# Mutating an antibody against a Bradyrhizobium DNA methyltransferase

The surface covered by this antibody Fv was mostly helical, with hydrophobic side chains set among polar and charged ones. It belonged to an adenine-specific, site-specific DNA methyltransferase from Bradyrhizobium, and the sequence used may be one domain of that protein.

Target: MTNTDLIEQSFAIAWSVLERTGELGEPNWSANFLLDEIIERFRCGERRRLVLSNYAIDAYRRQPIKLVS

Starting antibody: VH: QVQLQESGPGLVKPSETLSLTCTVSGYPIKRGDLWGWIRQPPGKGLEWIGSILGREITEYNPSLKTRVTISVDTSKNQFSLKLSSVTAADTAVYYCARIRRVFSFKLSRLIAVLEIWGQGTMVTVSS VL: QSALTQPPSASGSPGQSVTISCTGTSSDVGLINALSWYQQHPGKAPKLMIYEVSKRHSGVPDRFSGSKSGNTASLTVSGLQAEDEADYYCSSSLNLLTWVFGGGTKLTVL

The two are predicted to dock like this:
């Protein structure tokens, strides 16, 4: 599994969780936010898929206003 | 508006390293950005060389992987290509490109497009 | 070899329509579902025309359209004009960082 595969799989988990809970705002902003958070944690040395996805979910939930339009 | 310009030697000797730089204008390179290199031998089709996400995550064409390195220098607002041990088969026009992440509602994921291309630079490998 | 196959040439008369195909050589449906089309005039860089099968990039005339059926994507150019004479490449990203191009199709306007 490549580093790109790990990042994309971590994104898919985070997206699925937030979609099921109805928490997603504007899709393009939300997708880019989640991916950027995963990349940042990856750069800090994290390689566990579920830890990366949970990091992104937690970061997303801490945003007071999701970007719309 | 974002503009890309390739620069580097137009002539490289066999067995040496081809080194190109892409200068990004009108947009500061950010940590989550995607950049790519594509080449086109004279009269031939387009061939993807490699891509970089941020500064750490790279993917390379398997046919070139052992010889290629892509890097980003945010202080100069540039990204670079090095291709080692060149032969005449590496003679081509080399393009740099900005890859845009686009959310696909249908696929429920980010996809990528080569949105902005440099004008290209010809590199000839010859003695 | 290339996972995307295009005919080497296509032609049409001014005002007519022409369709260029791009067929995946694998069973990976994701390859065709994320397919893009690029136009390249001689001596110029490629230009993004269509992405995600059928979405036109900004500034692309609506006479350029994309579609798919099964494992084949198609670019249709209607109302052909002399300036449409160019090479056309299909391309897809297997993921955000990995790319494949078709062999290209030379479109001639008769």
């Amino acid at each position: 599994m490549t580093n790109t595969d790990l990042i994309e799989q971590s994104f898919a988990i985070a997206w699925s969780v937030l979609e099921r809970t109805g928490e997603l705002g504007e899709p393009n902003w939300s997708a880019n936010f989640l991916l950027d958070e995963i990349i940042e944690r990856f750069r800090c040395g994290e390689r566990r898929r579920l830890v990366l996805s949970n990091y992104a979910i937690d970061a997303y939930r801490r945003q007071p206003i999701k970007l719309v339009s | 508006q974002v503009q890309l310009q390739e620069s580097g030697p137009g002539l490289v000797k066999p067995s040496e390293t081809l080194s190109l730089t892409c200068t990004v204008s009108g947009y500061p390179i950010k940590r989550g950005d995607l950049w790519g290199w594509i080449r086109q031998p004279p009269g031939k089709g387009l061939e993807w060389i490699g891509s970089i996400l941020g500064r750490e995550i790279t993917e390379y064409n398997p046919s070139l992987k052992t010889r290629v390195t892509i890097s980003v220098d945010t202080s100069k607002n540039q990204f670079s290509l090095k291709l080692s041990s060149v032969t005449a088969a590496d003679t081509a026009v080399y393009y740099c490109a900005r890859i845009r992440r686009v959310f696909s509602f249908k696929l429920s994921r980010l996809i990528a497009v080569l949105e902005i291309w440099g004008q290209g630079t010809m590199v000839t490998v010859s003695s | 070899q290339s996972a995307l196959t295009q005919p080497p040439s296509a032609s049409g008369s001014p005002g007519q329509s022409v369709t260029i195909s791009c067929t995946g050589t694998s069973s990976d449906v994701g390859l065709i579902n994320a397919l893009s089309w690029y136009q390249q005039h001689p001596g110029k860089a490629p230009k993004l025309m269509i992405y995600e099968v059928s979405k036109r990039h900004s500034g692309v005339p609506d006479r350029f359209s994309g579609s798919k059926s099964g494992n084949t994507a198609s670019l249709t150019v209607s109302g052909l004009q002399a300036e449409d004479e160019a090479d056309y490449y299909c391309s897809s990203s297997l993921n955000l960082l990995t790319w494949v191009f078709g062999g290209g199709t030379k479109l001639t306007v008769l």

All structures and binding effects here were computed, not observed in experiments. Numbering is sequential along each chain. Antibody residues carry VH or VL, and unlabelled residues are the target's. Each mutant was built on, and compared with, the best design so far, called the parent.

## VH E56Q, E59D and R101N

Introduced together, these mutations compromised predicted affinity. In CDR-H2, VH E56 had formed a salt bridge with R43, and VH E59 had hydrogen-bonded to T2 and T4. In CDR-H3, VH R101 had paired with D36, hydrogen-bonded to N32 and rested on L35. All three replacements merely grazed the target, so the cost could not be assigned to one.

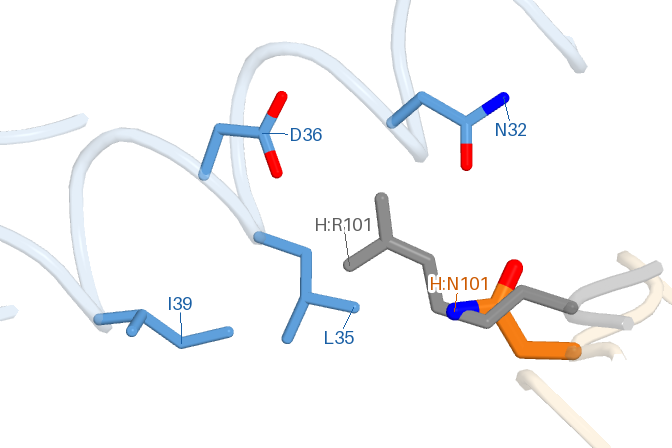
VH R101N near N32, L35 and D36, with the old side chain gray, the new one orange and target residues blue. Here and below, any dashes link polar atoms that lie close in one sampled model; the description keeps to bonds found in a majority of the models.

## VH E56Y, F103L and L110Y

With these mutations, affinity was expected to decrease. In CDR-H3, VH F103 had lain against W15, P27, N28 and A31, whereas leucine held only A31. VH Y110 added packing on F11 and hydrogen bonds to A31 and N32, while VH Y56 touched R43 without a salt bridge. The new contacts apparently could not offset those lost.

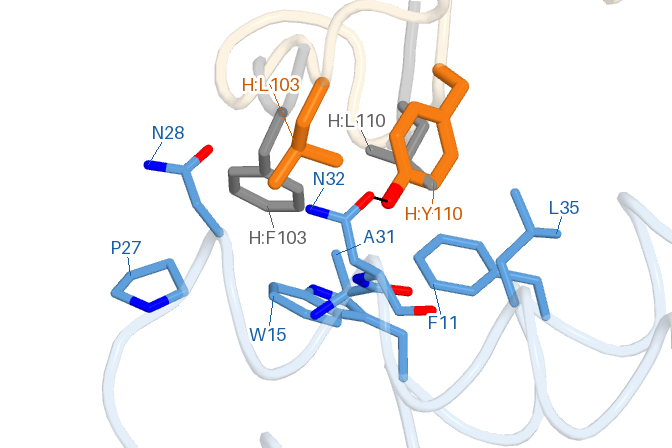
VH L110Y and F103L among F11, W15, P27, A31 and L35.

## VH R31N and VL N95K

Set against the parent, this mutant was indistinguishable in predicted binding. VH residue 31, in CDR-H1, lost its salt bridge with E40 but also stopped placing a positive charge near R43. VL residue 95, in CDR-L3, traded packing on T4 for a salt bridge with D5. Gains and losses may have cancelled, and the parent stayed.

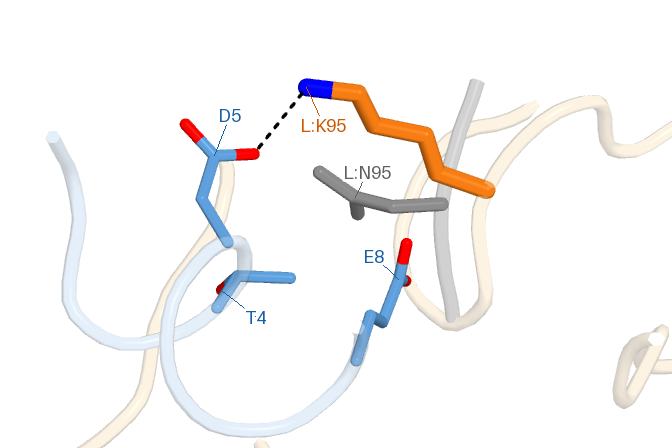
VL N95K beside T4, D5 and E8.

## VH L110G and VL L97Q

These mutations severely compromised predicted affinity. VH L110 had covered A31 and L35, and VL L97 had rested on T4. No reliable bound structure emerged, so the new contacts were unknown. Removing two hydrophobic supports was a plausible cause.

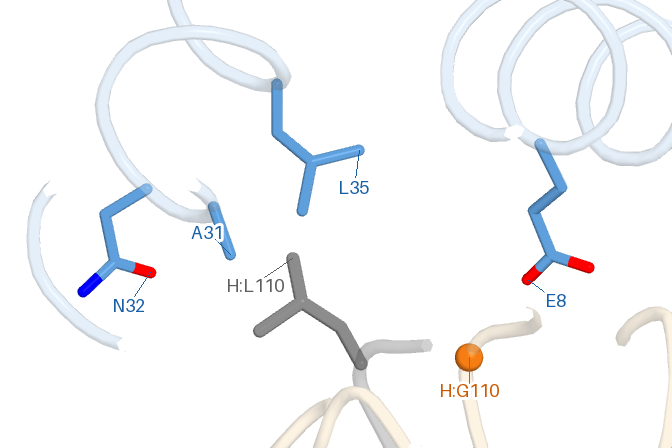
VH L110G with E8, A31, N32 and L35.

## VH R101K and VL L96T

Given this pair, affinity was predicted to fall. VH K101 kept L35 but lost D36 and N32; lysine retains arginine's charge without its broad hydrogen-bonding group. VL T96 gained a hydrogen bond to E8 but left L35. Either loss could have mattered.

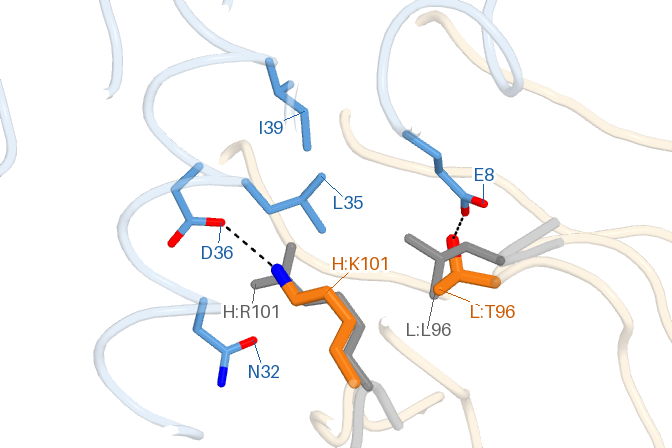
VH R101K and VL L96T near E8, N32, L35 and D36.

## VH I57L and VL L96Y

Compared with the parent, this mutant showed inferior modelled binding. VH I57 had packed against I7 and F42; the differently branched leucine exchanged I7 for polar N3. VL Y96 kept L35 and packed on E8, but its backbone bond to E8 gave way to another hydrogen bond. VH E59 also lost its packing on T4.

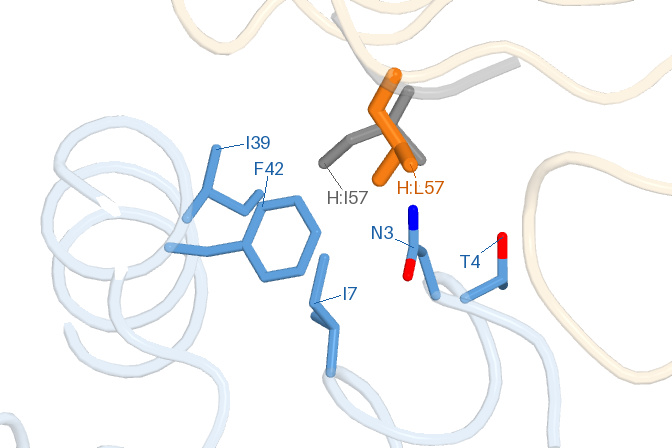
VH I57L near N3, I7 and F42.

## VH E59R and VL N95G

Together, these substitutions sharply reduced predicted affinity. Both original residues had contacted T4, VH E59 through a hydrogen bond. The complex could not be modelled confidently, leaving it unclear whether the longer, oppositely charged arginine or the missing VL side chain was responsible.

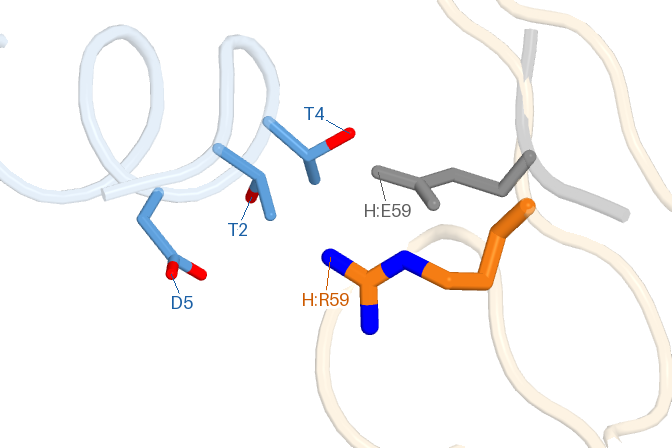
VH E59R near T2, T4 and D5.

## VH R31K and R55G

With this pair, affinity was expected to increase greatly. VH K31 kept the E40 salt bridge and packed on R43 without the close approach of like charges. VH R55 had made no stable contact, but with glycine there, neighbouring VH G54 formed a backbone hydrogen bond to R43, and VH I57 reached N3. A more flexible, less positive CDR-H2 may have settled closer. This mutant became the parent.

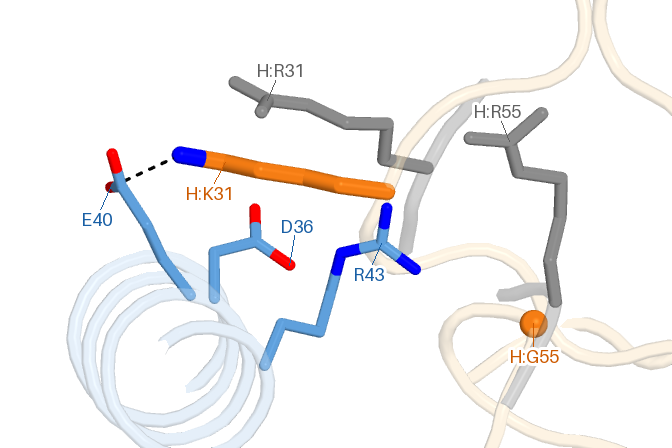
VH R31K and R55G near D36, E40 and R43.

## VH E59K and F105S with VL L97P

Against the new parent, predicted binding was far inferior. VH K59 lost the hydrogen bond to T4, while VL P97 and VL N95 also left that threonine. In CDR-H3, VH S105 gave up phenylalanine's packing on P27. Both ends of the interface had thus lost support.

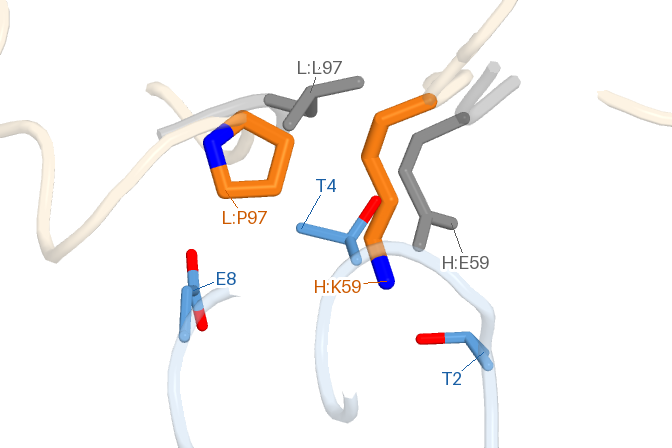
VH E59K and VL L97P near T2, T4 and E8.

## VH K31R, G32A and E56I

Introduced into the parent, these mutations improved predicted affinity. VH G32 had scarcely reached D36 and I39, whereas alanine's methyl group packed on both. VH E56, by then only packing on R43, became an isoleucine that also covered F42. Restored VH R31 kept the E40 salt bridge but brought back a like charge near R43. The added packing was the likeliest benefit, and all three mutations were carried forward.

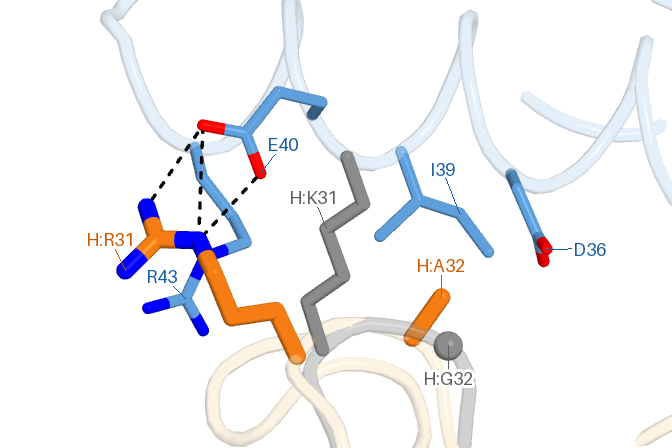
VH K31R and G32A near D36, I39, E40 and R43.

## VH G54R and VL L96F

In this mutant, affinity was predicted to drop steeply. VH R54 lost the backbone bond to R43, and VH A32 came away from D36 and I39, suggesting that a side chain displaced the loops. VL F96 kept its backbone bond to E8 but shifted from L35 toward T4 and I7.

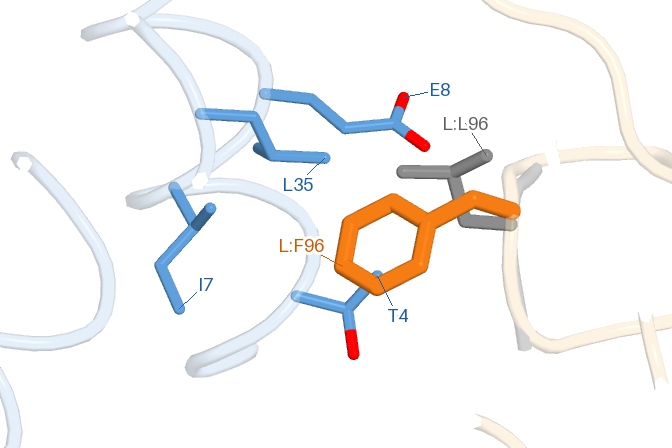
VL L96F among T4, I7, E8 and L35.

## VH L53I and VL N33D

This mutant's modelled binding was comparable to the parent's. In CDR-H2, VH I53 packed on I39 as leucine had, preserving a hydrophobic match. VL residue 33, in CDR-L1, made no lasting contact in either form. Neither mutation was kept.

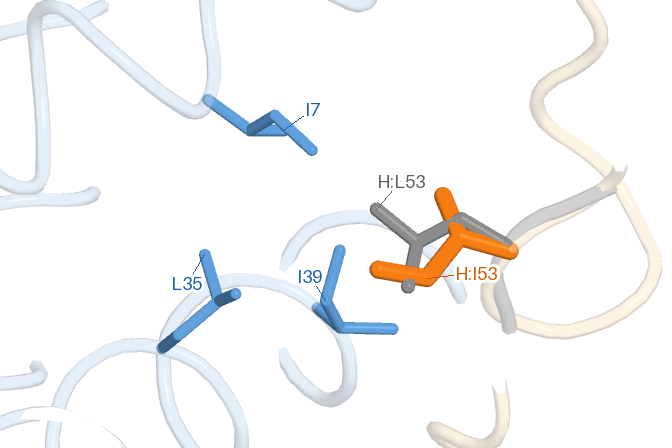
VH L53I near I7, L35 and I39.

## VH L53I and S108R

These mutations conserved predicted affinity, and the parent stayed. VH I53 again covered I39. In CDR-H3, VH S108 had been clear of the target, and arginine reached E19 to form a salt bridge. Such peripheral pairs often add little, since water already solvates both charges.

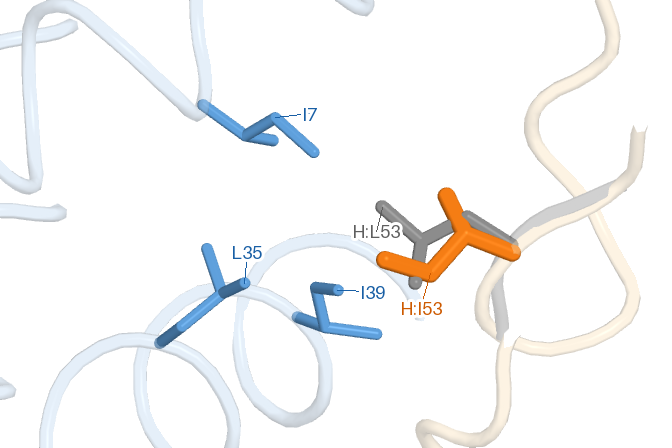
VH L53I with I7, L35 and I39.

## VH R31D, I57E and V102G

With these three mutations, affinity was expected to decrease greatly. VH D31 switched its salt bridge from E40 to R43. VH E57 hydrogen-bonded to N3 but abandoned I7 and F42, poor partners for a carboxylate. VH V102 had only brushed N28, yet in this mutant adjacent VH F103 lost P27 and N28, perhaps because glycine loosened CDR-H3.

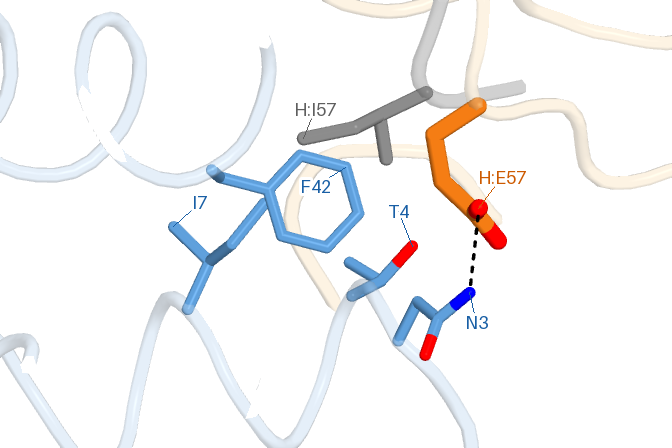
VH I57E near N3, I7 and F42.

## VH R101K and L110D

Beside the parent, this mutant was far inferior in predicted binding. VH K101 retained the D36 salt bridge this time but again lost N32. VH D110 hardly reached A31 and L35, and VH A32 lost I39. Putting a short, charged side chain over a nonpolar patch probably contributed.

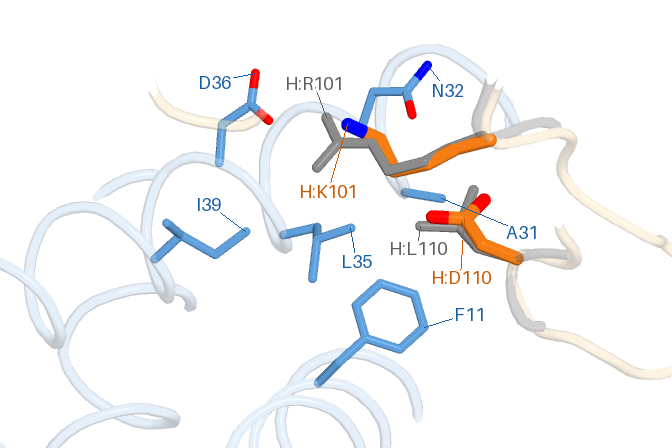
VH R101K and L110D near A31, N32, L35 and D36.

## VH E59Y and F103Y

Introducing these tyrosines compromised predicted affinity. VH Y59 made no persistent contact, losing T4. VH Y103 gained F11 and a hydrogen bond to W15 but stopped packing on P27 and N28, while VH L110 lost A31. The added hydroxyl may have repositioned the ring, though its effect was not isolated.

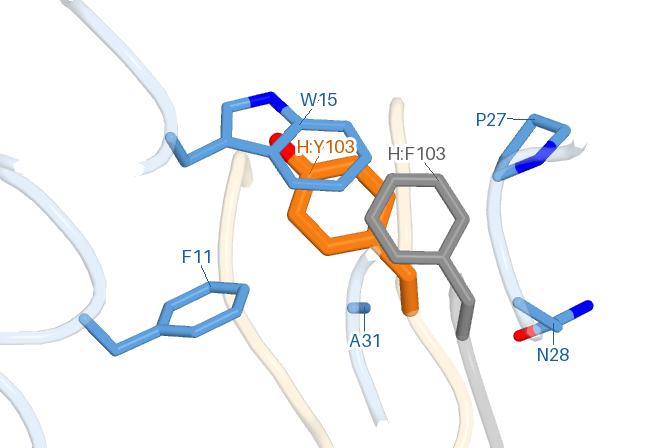
VH F103Y among F11, W15, P27, N28 and A31.

## VH G54S and G55R with VL L94P

Given these mutations, affinity was predicted to fall sharply. VH S54 lost the backbone bond to R43, and VH R55 put a positive charge near it. VH A32 again left D36 and I39, as it had with VH G54R, suggesting that even serine crowded this turn. VL residue 94 lacked stable contacts before and after.

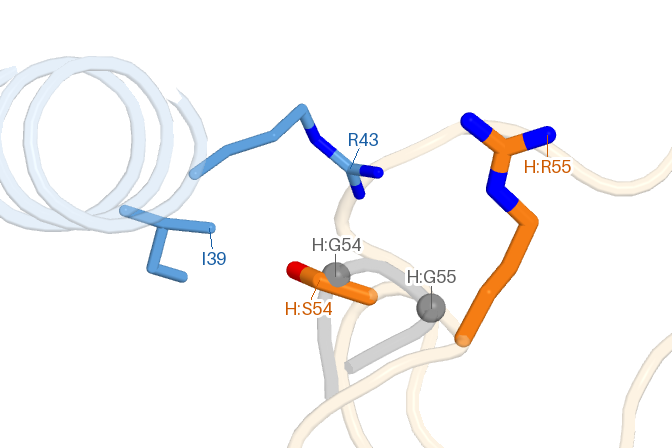
VH G54S and G55R near I39 and R43.

## VH P28S and S108R with VL L35I

Modelled binding could not be distinguished from the parent's, which was retained. VH residue 28 and VL residue 35, each in its chain's first CDR, remained off the target. VH R108 paired with E19 again without evident benefit.

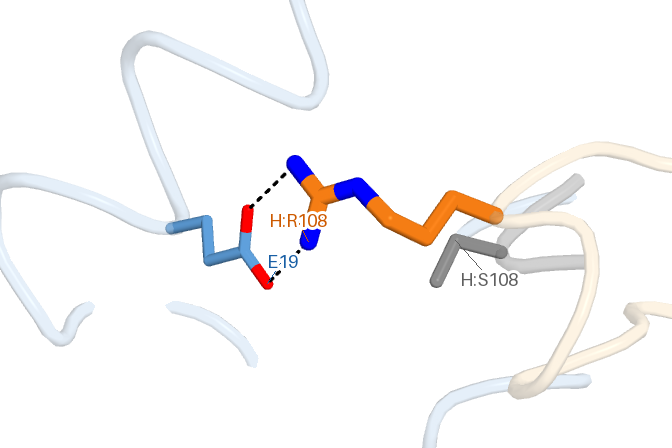
VH S108R beside E19.

## The best design and what the target favored

The best design came from the VH K31R, G32A and E56I mutant, and differed from the start by VH G32A, R55G and E56I. Its interface was modelled confidently, and its predicted binding was far better than the start's.

Final antibody: VH: QVQLQESGPGLVKPSETLSLTCTVSGYPIKRADLWGWIRQPPGKGLEWIGSILGGIITEYNPSLKTRVTISVDTSKNQFSLKLSSVTAADTAVYYCARIRRVFSFKLSRLIAVLEIWGQGTMVTVSS VL: QSALTQPPSASGSPGQSVTISCTGTSSDVGLINALSWYQQHPGKAPKLMIYEVSKRHSGVPDRFSGSKSGNTASLTVSGLQAEDEADYYCSSSLNLLTWVFGGGTKLTVL

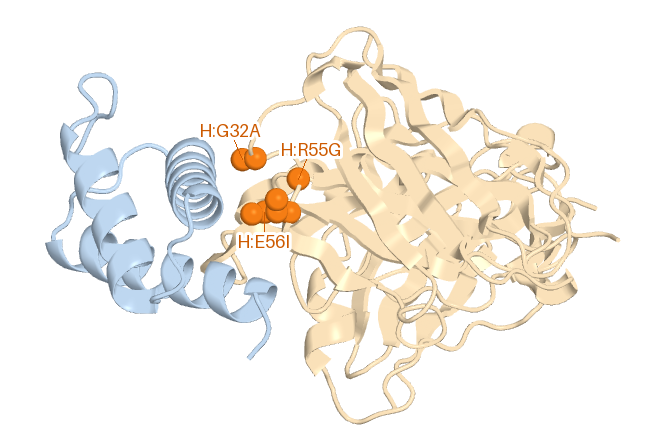
The final complex, with the target pale blue, the antibody pale orange and side chains differing from the start as orange spheres.

Because mutations came in groups, preferences at single positions remained inferences. The predictions favored hydrophobic coverage: VH F103 over W15, P27 and A31, VH F105 on P27, VH L110 and VL L96 on L35, VH I57 on I7 and F42, and VH I56 on F42. Against I39, they favored a small alanine at VH 32 and either leucine or isoleucine at VH 53.

The favored polar anchors were VH R101 for N32 and D36, a basic residue at VH 31 for E40, and VH E59 for T4, flanked by VL N95 and L97. Near R43, the predictions favored glycines at VH 54 and 55, which appeared to let the backbone bond to the target.

They argued against side chains at that turn, against replacing VH E59, R101 or F103, and against shrinking the hydrophobic residues or making them charged. New salt bridges at the rim brought no evident predicted gain.